Changing a nanobody against a cation transporter from Gammaproteobacteria

Target, a gammaproteobacterial cation transporter or one domain of it: MNKEPSSPCACSGGNGQQTACASEQASTETTVFHVSNMDCRNEEALVRRTLEGMPGVERLLFDLPQRLLTISHREVSADALEQALNSVGMKAQAFRD

Starting nanobody, numbered sequentially along the chain, as the target is: QVQLVESGGGLVQAGDSLRLSCAASGRRSGIYRMGWFRQAPGKERERVASILLILGTPDYADSVKGRFTISRDNAKRTLYLQMNTLKPEDTAVYYCAAALFDEYSYWGQGTQVTVSS

Modelled complex:
């Protein structure tokens, strides 16, 4: 499935030169978190509200049965995301390679 | 980006076992799931097994449950597929794949497994 859900720049299809796209200066990272107490849709909704309010969070994928959360993010660190999750009562740990 | 290289394929007889390996190089951060797929001549590529990279939770296609075991060694950056009780129907090119989100975006070049009767 080819998806373009959170393109931060309209370089393709819209306008001009790809070399002028500001997205070359910022790179998107993807981090997987294990959130051990994220059990149900209420916790998912809390997490979604918390993260979608943070600048730089682009895409979220929830796997509630496995208590996993994948976040694509730019200009916000995995540590900051972990702290935000912990601040709302989620027990989140980032996978580091 | 991550690069994937499969090895361990070959020609075996029905009932034999074979273990495939997939070496991952480059950046694996953000990889949610890895898996093994296969494609027999004239058929669509199908998922054989997948594993959540962090938790190690496996999932299998019905056709291989009880015979195949997926595992990973994150320290060695390697994914394995142990294939027991092989059947001629298992003959295919086997591909290692990695998913950043809900789509497999990274693929190896494949390794041939041929099971003769």
């Amino acid at each position: 499935m080819n998806k373009e859900p959170s393109s931060p720049c309209a370089c393709s299809g819209g306008n001009g030169q790809q070399t002028a796209c500001a997205s070359e200066q910022a790179s998107t990272e993807t981090t997987v978190f294990h959130v051990s107490n994220m059990d149900c849709r209420n916790e998912e909704a809390l997490v979604r509200r918390t993260l979608e309010g943070m600048p730089g969070v682009e895409r979220l994928l929830f796997d509630l049965p496995q208590r996993l959360l994948t976040i694509s993010h730019r200009e916000v660190s995995a540590d900051a995301l972990e702290q935000a999750l912990n601040s709302v009562g989620m027990k989140a740990q980032a996978f580091r390679d | 980006q991550v690069q994937l290289v499969e090895s361990g394929g070959g020609l075996v007889q029905a009932g034999d076992s074979l273990r495939l390996s997939c070496a991952a190089s480059g950046r694996r951060s953000g990889i949610y799931r890895m898996g093994w797929f296969r494609q027999a001549p004239g058929k669509e590529r199908e998922r054989v097994a997948s594993i959540l990279l962090i938790l190690g939770t496996p999932d299998y296609a019905d056709s291989v449950k009880g015979r195949f075991t997926i595992s990973r060694d994150n320290a060695k950056r390697t994914l394995y597929l142990q294939m027991n009780t092989l059947k001629p129907e298992d003959t295919a090119v086997y591909y290692c794949a990695a998913a950043l989100f809900d789509e497999y975006s990274y693929w190896g070049q494949g390794t041939q497994v041929t099971v003769s009767s």

All structures and outcomes here come from computer prediction, and none has been measured.

1. Q: Leu55, in the binder's CDR2 loop, packs against the target's Gln66 and Leu68. Is a candidate with methionine in place of Leu55 predicted to lose affinity? A: Yes, predicted affinity falls, and no reliable binding pose emerges. Methionine is also hydrophobic, but it is unbranched and more flexible, so it may fit this surface less snugly. The starting design remains the running best.

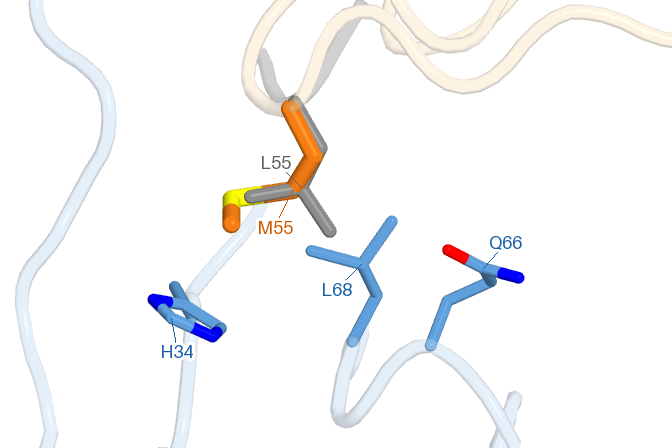
Methionine in place of Leu55, laid onto the earlier design's pose near His34, Gln66 and Leu68, with the old side chain gray, the new one orange and target residues blue. Dashes in these pictures mark polar contacts in a single prediction; the description keeps to bonds found in a majority of the models.

2. Q: The binder's Leu52, also in CDR2, rests on Gln66 in a target helix. What consequence does tryptophan in place of Leu52 have for modelled binding? A: It becomes weaker, and the change is dropped. The nanobody's placement is uncertain, perhaps because the double ring needs more room than this spot offers.

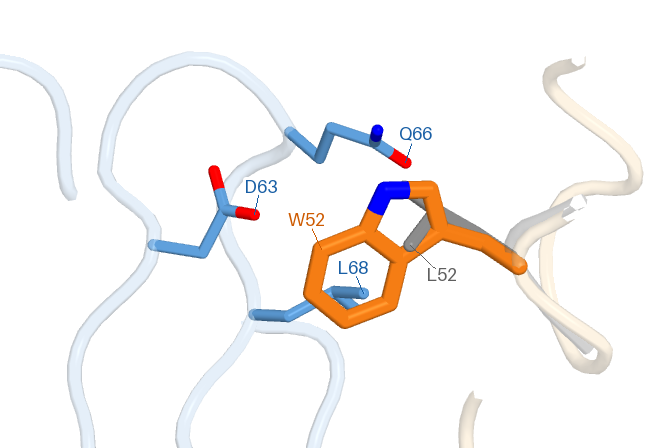
Tryptophan in place of Leu52, with the target's Asp63, Gln66 and Leu68.

3. Q: With tyrosine in place of Leu55, which packs on the target's Gln66 and Leu68, would the candidate be expected to bind more weakly than the running best, or more strongly? A: Probably neither, so the leucine stays. Tyrosine keeps the packing and hydrogen-bonds to the target's His34 and Gln66 backbone, while binder Ile54 reaches target Leu68. However, binder Thr57 loses its hydrogen bond to Gln66, and binder Arg28 and Asp102 lose their salt bridges to target Asp97 and Arg59. Gains and losses seem to cancel.

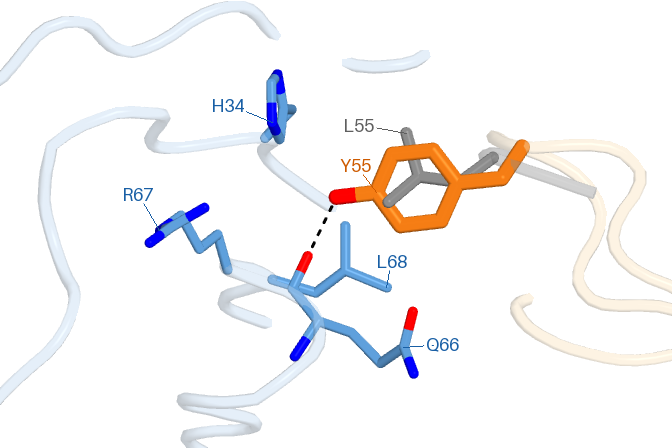
Tyrosine in place of Leu55, with the target's His34, Gln66, Arg67 and Leu68.

4. Q: Phe101, in the binder's CDR3, lies across the target's Thr30, Arg59, Leu61, Thr70 and Ser72. Is glycine in place of Phe101 likely to make the binder stickier? A: No, it is predicted to be less sticky and is not kept. No dependable pose is found. Glycine removes the whole ring and loosens the loop, which probably leaves this broad patch of target strands uncovered.

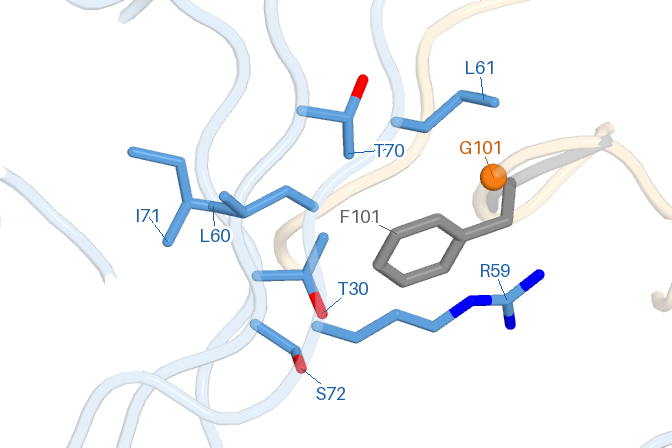
Glycine in place of Phe101, laid onto the earlier design's pose beside the target's Thr30, Arg59, Leu61, Thr70 and Ser72.

5. Q: Suppose the binder had tyrosine in place of Leu52, which leans on the target's Gln66. Would it become a poorer binder? A: Yes, a poorer one by prediction, so leucine remains. As with tryptophan, the complex cannot be modelled with confidence, suggesting that large rings suit this position badly.

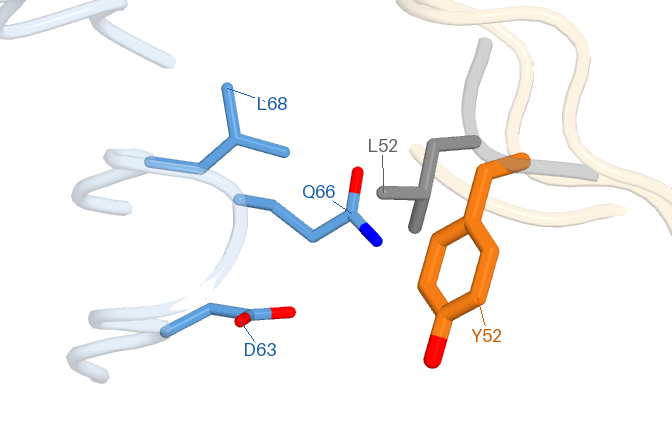
Tyrosine in place of Leu52, with the target's Asp63, Gln66 and Leu68.

6. Q: Binder Leu52 packs on target Gln66, and Asp102 in CDR3 forms a salt bridge with target Arg59. Are glycine in place of Leu52 and asparagine in place of Asp102 together likely to harm binding? A: Yes, the pair is predicted to be harmful and is discarded. No clear pose results. One change removes hydrophobic packing and the other a charge, and this candidate cannot separate their effects.

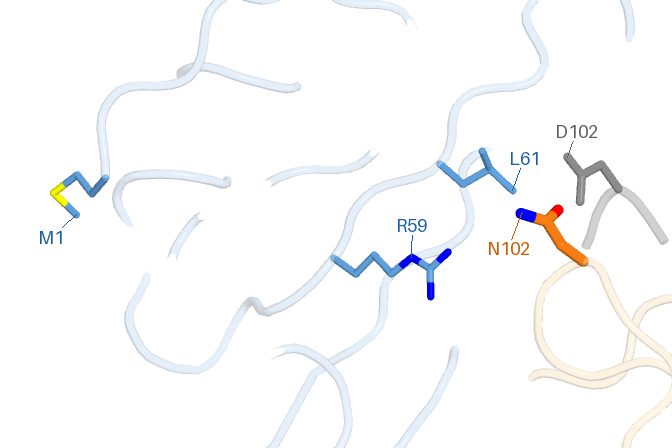
Asparagine in place of Asp102, with the target's Met1, Arg59 and Leu61.

7. Q: Ile31, in the binder's CDR1, only grazes the target's Val32. Does a candidate with valine in place of Ile31 lose predicted affinity? A: No, it is predicted to gain affinity and becomes the running best. Valine merely brushes target Val32 and Phe95, but binder Ser29 now makes a backbone-to-backbone hydrogen bond with Val32, and binder Ile54 packs on target Leu68. The smaller side chain may let CDR1 settle against the target strand.

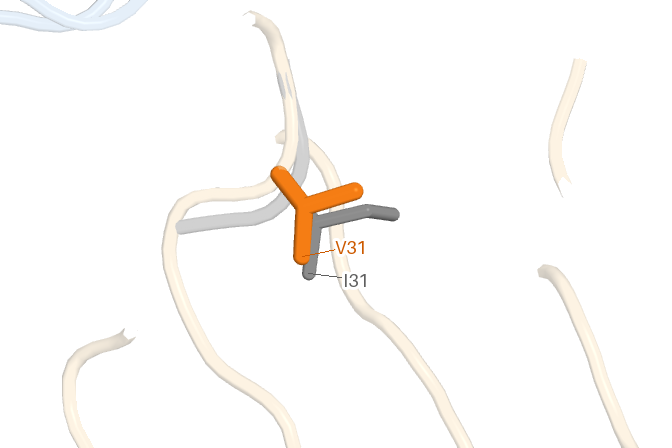
Valine in place of Ile31, with no target residue close enough to be drawn.

8. Q: The binder's Ser29 and Gly30 pair through their backbones with the target's Val32 and Thr30, respectively. What consequence do phenylalanine in place of Ser29 and leucine in place of Gly30 have for modelled binding? A: It becomes weaker, and neither change is kept. The pose shifts, and both new residues hydrogen-bond through their backbones to target Asp97 instead, with the leucine also packing there. Binder Tyr32 loses its hold on target Asp63, and a new salt bridge from binder Glu103 to target Arg59 does not rescue the candidate. The added bulk probably disrupts the strand pairing.

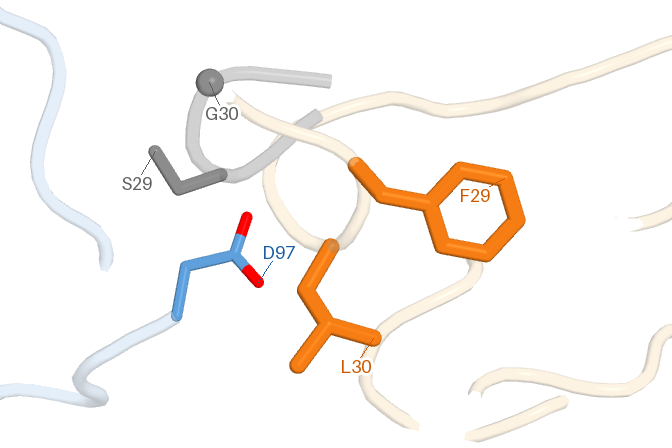
Phenylalanine in place of Ser29 and leucine in place of Gly30 near the target's Asp97, with the old binder laid onto the new pose.

9. Q: Binder Ser29 bonds to the backbone of target Val32, and binder Phe101 covers the patch around target Leu61. With isoleucine in place of Ser29 and tryptophan in place of Phe101, would binding be weaker than in the running best, or stronger? A: Much weaker, according to the prediction, so both are dropped. The candidate has no trustworthy pose. Each change enlarges a residue at a close contact, and either could be responsible.

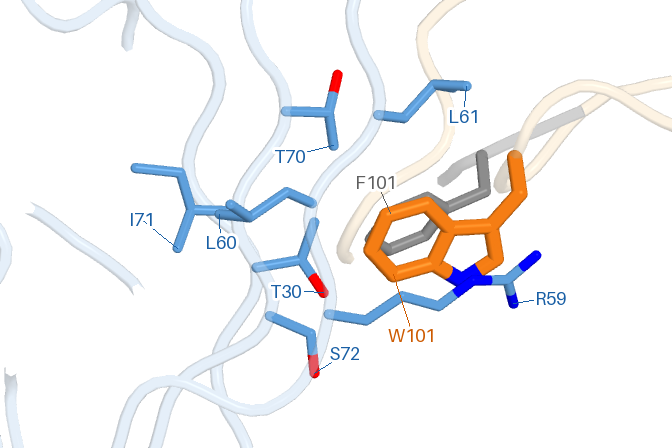
Tryptophan in place of Phe101, with the target's Thr30, Arg59, Leu61, Thr70 and Ser72.

10. Q: Leu100, in the binder's CDR3, packs against the target's Thr30. Is threonine in place of Leu100 likely to make the binder stickier? A: No, it is predicted to be far less sticky, and leucine stays. The binder's position becomes uncertain. Shorter, more polar threonine may lose the hydrophobic contact or unsettle neighbouring Phe101, though the modest original contact hardly explains so large an effect.

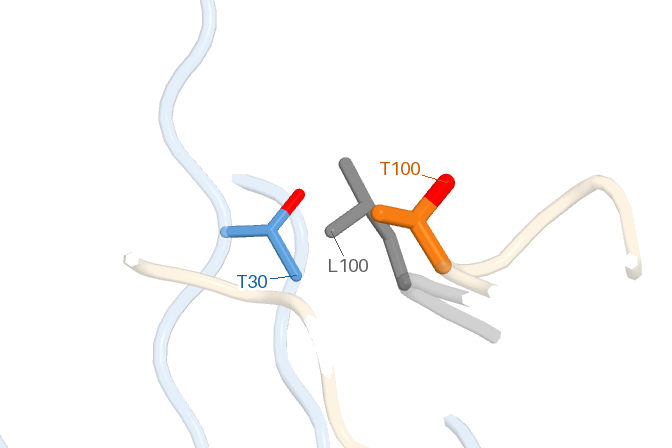
Threonine in place of Leu100, with the target's Thr30.

11. Q: Binder Tyr32, in CDR1, hydrogen-bonds to target Asp63 and packs on it and Leu68, while binder Leu52 touches target Gln66. Suppose alanine were in place of Tyr32 and isoleucine in place of Leu52. Would this be a poorer binder? A: No, a far better one by prediction, and both changes enter the running best. Alanine only skims target Val32, while isoleucine packs on target Gln66 and Leu68. Binder Arg33 now forms a salt bridge with Asp63, binder Arg28 packs on target Phe95, and binder Ser29 adds a hydrogen bond to the backbone of target Thr30. The binder's Ile54 and Leu55 leave Leu68, and Leu55 also leaves Gln66. Removing the ring may make room for this rearrangement, but neither change can be credited alone.

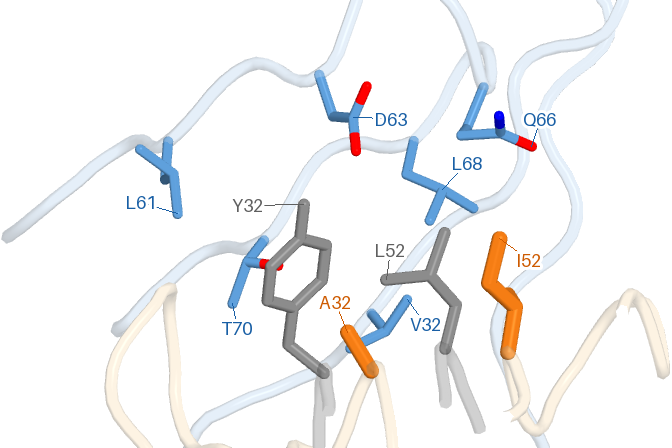
Alanine in place of Tyr32 and isoleucine in place of Leu52, with the target's Val32, Asp63, Gln66 and Leu68.

12. Q: Binder Leu55 now packs on the target's His34. Is phenylalanine in place of Leu55 likely to harm binding? A: Yes, the predicted harm is large, and the change is rejected. The ring reaches target Gln66 and Leu68 as well as His34, and binder Arg72 gains a salt bridge to target Asp97. But binder Arg28 loses its packing on target Phe95 and its backbone bond to Asp97, and Ser29 unpairs from target Val32. As with tyrosine here, local gains seem to cost contacts elsewhere, this time without a hydroxyl to compensate.

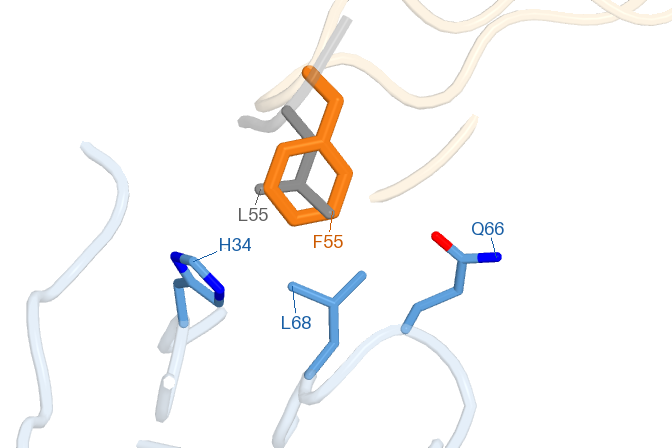
Phenylalanine in place of Leu55, with the target's His34, Gln66 and Leu68.

13. Q: Binder Ser29 hydrogen-bonds to the backbone at target Thr30 and Val32, and binder Phe101 packs on target Thr30, Arg59, Leu61 and Thr70. Does a candidate with valine in place of Ser29 and tryptophan in place of Phe101 lose affinity? A: Yes, it is predicted to lose a great deal and is set aside. Tryptophan keeps the packing and adds target Ser72, but valine makes only glancing contact with target Thr30 and Asp97. Binder Arg28 loosens from target Phe95 and Asp97, and binder Arg27 loses a salt bridge to target Glu29, although binder Arg72 gains one to Asp97. The damage appears centred on CDR1, but neither change is tested alone.

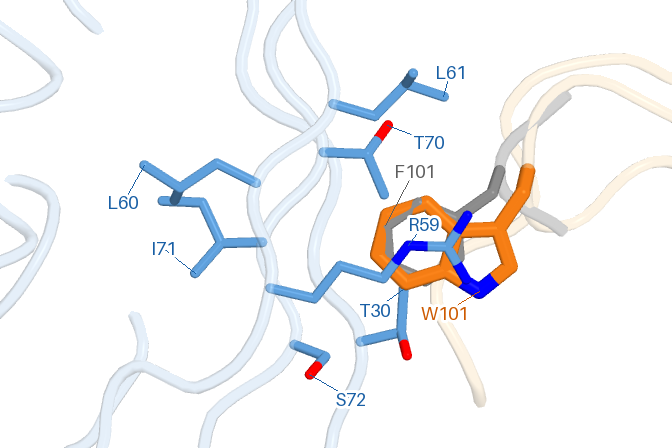
Tryptophan in place of Phe101, with the target's Thr30, Arg59, Leu61, Thr70 and Ser72.

14. Q: Binder Arg28, in CDR1, packs on the target's Phe95 and Asp97 and holds Asp97 by a salt bridge and a backbone hydrogen bond, whereas binder Ala32 just brushes target Val32. What consequence do proline in place of Arg28 and phenylalanine in place of Ala32 have for modelled binding? A: It becomes much weaker, and both are discarded. No convincing pose remains. Proline has neither a charge nor a backbone NH, and phenylalanine returns bulk to position 32, so either may contribute.

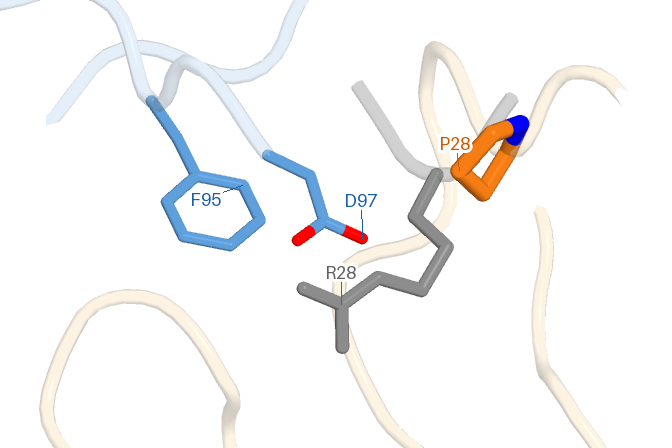
Proline in place of Arg28, with the target's Phe95 and Asp97.

15. Q: Binder Asp102 now packs against the target's Leu61. With asparagine in place of Asp102, would binding be weaker than in the running best, or stronger? A: Roughly equal, by prediction, so aspartate stays. Similarly shaped asparagine keeps that contact, though binder Leu100 slips off target Thr30. The charge seems dispensable in this design, which hints that glycine at position 52 was the greater problem in candidate 6, although the background differed.

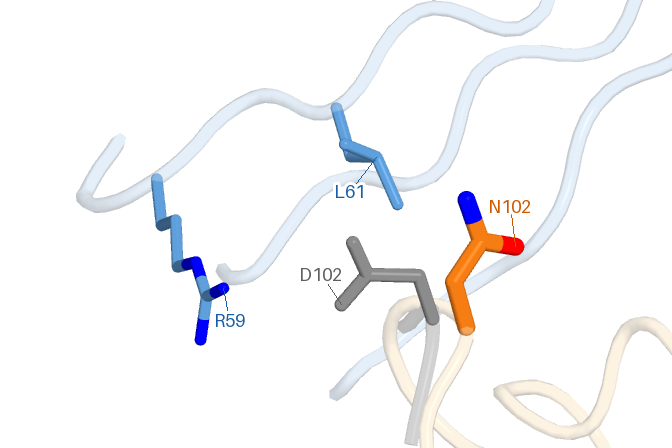
Asparagine in place of Asp102, with the target's Arg59 and Leu61.

16. Q: Binder Ser29 bonds to the target backbone at Thr30 and Val32, and binder Arg33 forms a salt bridge with target Asp63. Are tyrosine in place of Ser29 and histidine in place of Arg33 likely to make the binder stickier? A: No, it is expected to be far less sticky, and neither is kept. The pose is unresolved. Tyrosine may crowd the strand pairing, while shorter, mostly neutral histidine is a poor substitute in a salt bridge, and their effects cannot be told apart.

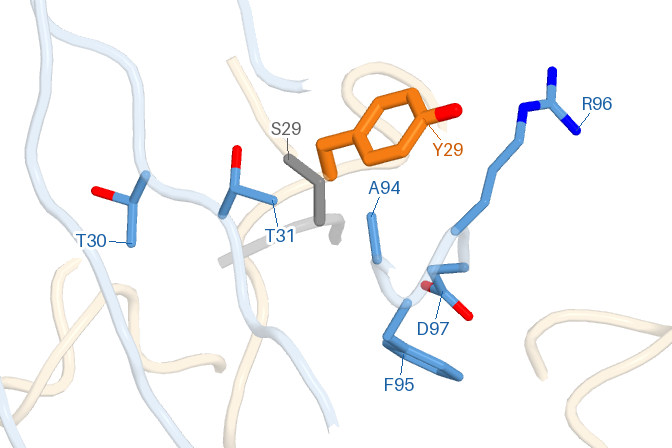
Tyrosine in place of Ser29, with the target's Thr30, Thr31, Phe95 and Asp97.

17. Q: Ala99, in the binder's CDR3, has no steady contact with the target. Suppose glutamine were in place of Ala99. Would this be a poorer binder? A: No, it is predicted to be a better one and becomes the running best. Glutamine makes no lasting target contact either, and binder Asp102 stops packing on target Leu61. The contacts do not explain the gain, which might come from the loop's shape.

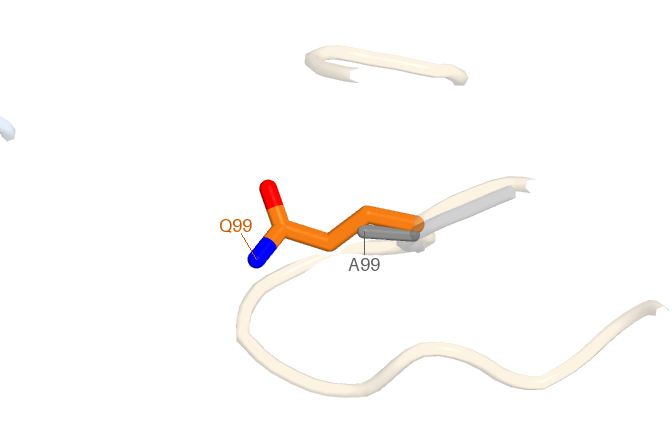
Glutamine in place of Ala99, with no target residue near enough to be drawn.

18. Q: Ile54, in the binder's CDR2, packs on the target's His34 and Phe95. Is methionine in place of Ile54 likely to harm binding? A: No, it is predicted to be neutral, and isoleucine stays. Methionine keeps those contacts and also reaches target Val32, suggesting that either hydrophobic side chain covers this patch adequately.

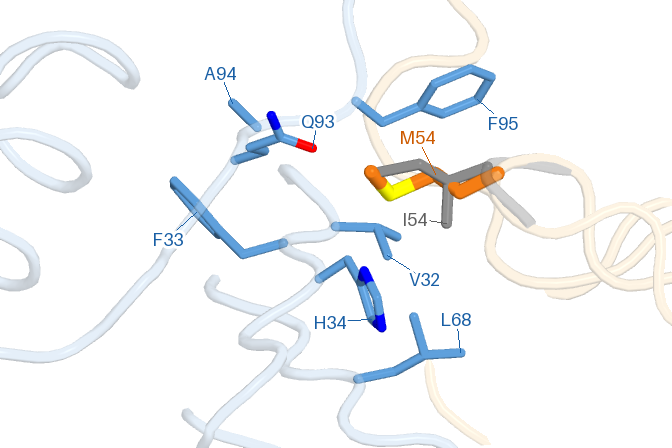
Methionine in place of Ile54, with the target's Val32, His34 and Phe95.

The best design overall is candidate 17, which has a confidently modelled interface and is predicted to bind far better than the start. It carries valine in place of Ile31, alanine in place of Tyr32, isoleucine in place of Leu52 and glutamine in place of Ala99.

Final sequence: QVQLVESGGGLVQAGDSLRLSCAASGRRSGVARMGWFRQAPGKERERVASIILILGTPDYADSVKGRFTISRDNAKRTLYLQMNTLKPEDTAVYYCAAQLFDEYSYWGQGTQVTVSS

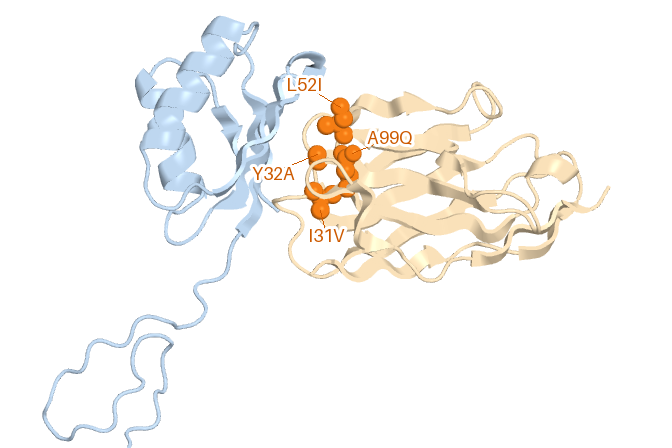
The whole final complex, with the target pale blue, the binder pale orange and the side chains that differ from the start as orange spheres.

Against this target, the predictions favor a CDR1 that pairs closely with the strand at target Thr30 and Val32, using small Ser29 and Gly30 followed by compact residues at binder positions 31 and 32. They favor positive charges facing the target's aspartates: binder Arg28 and framework Arg77 at Asp97, and Arg33 at Asp63.

Elsewhere, the favored side chains are mostly hydrophobic. In CDR2, Ile52 meets target Gln66 and Leu68, Leu53 and Ile54 meet Phe95 alongside framework Asn74, and Ile54 and Leu55 meet His34. In CDR3, Leu100 sits on target Thr30, and the ring of Phe101 spans the patch around target Leu61. Glutamine is preferred to alanine at binder position 99, while methionine at 54 and asparagine at 102 are tolerated.

The predictions argue against large rings at binder position 52, methionine or phenylalanine at 55, threonine at 100 and glycine at 101. Every candidate that replaces Ser29 also fares worse, though always with a second change. Extra contacts at one position are poor value when they come with a loss of CDR1's hold on the target.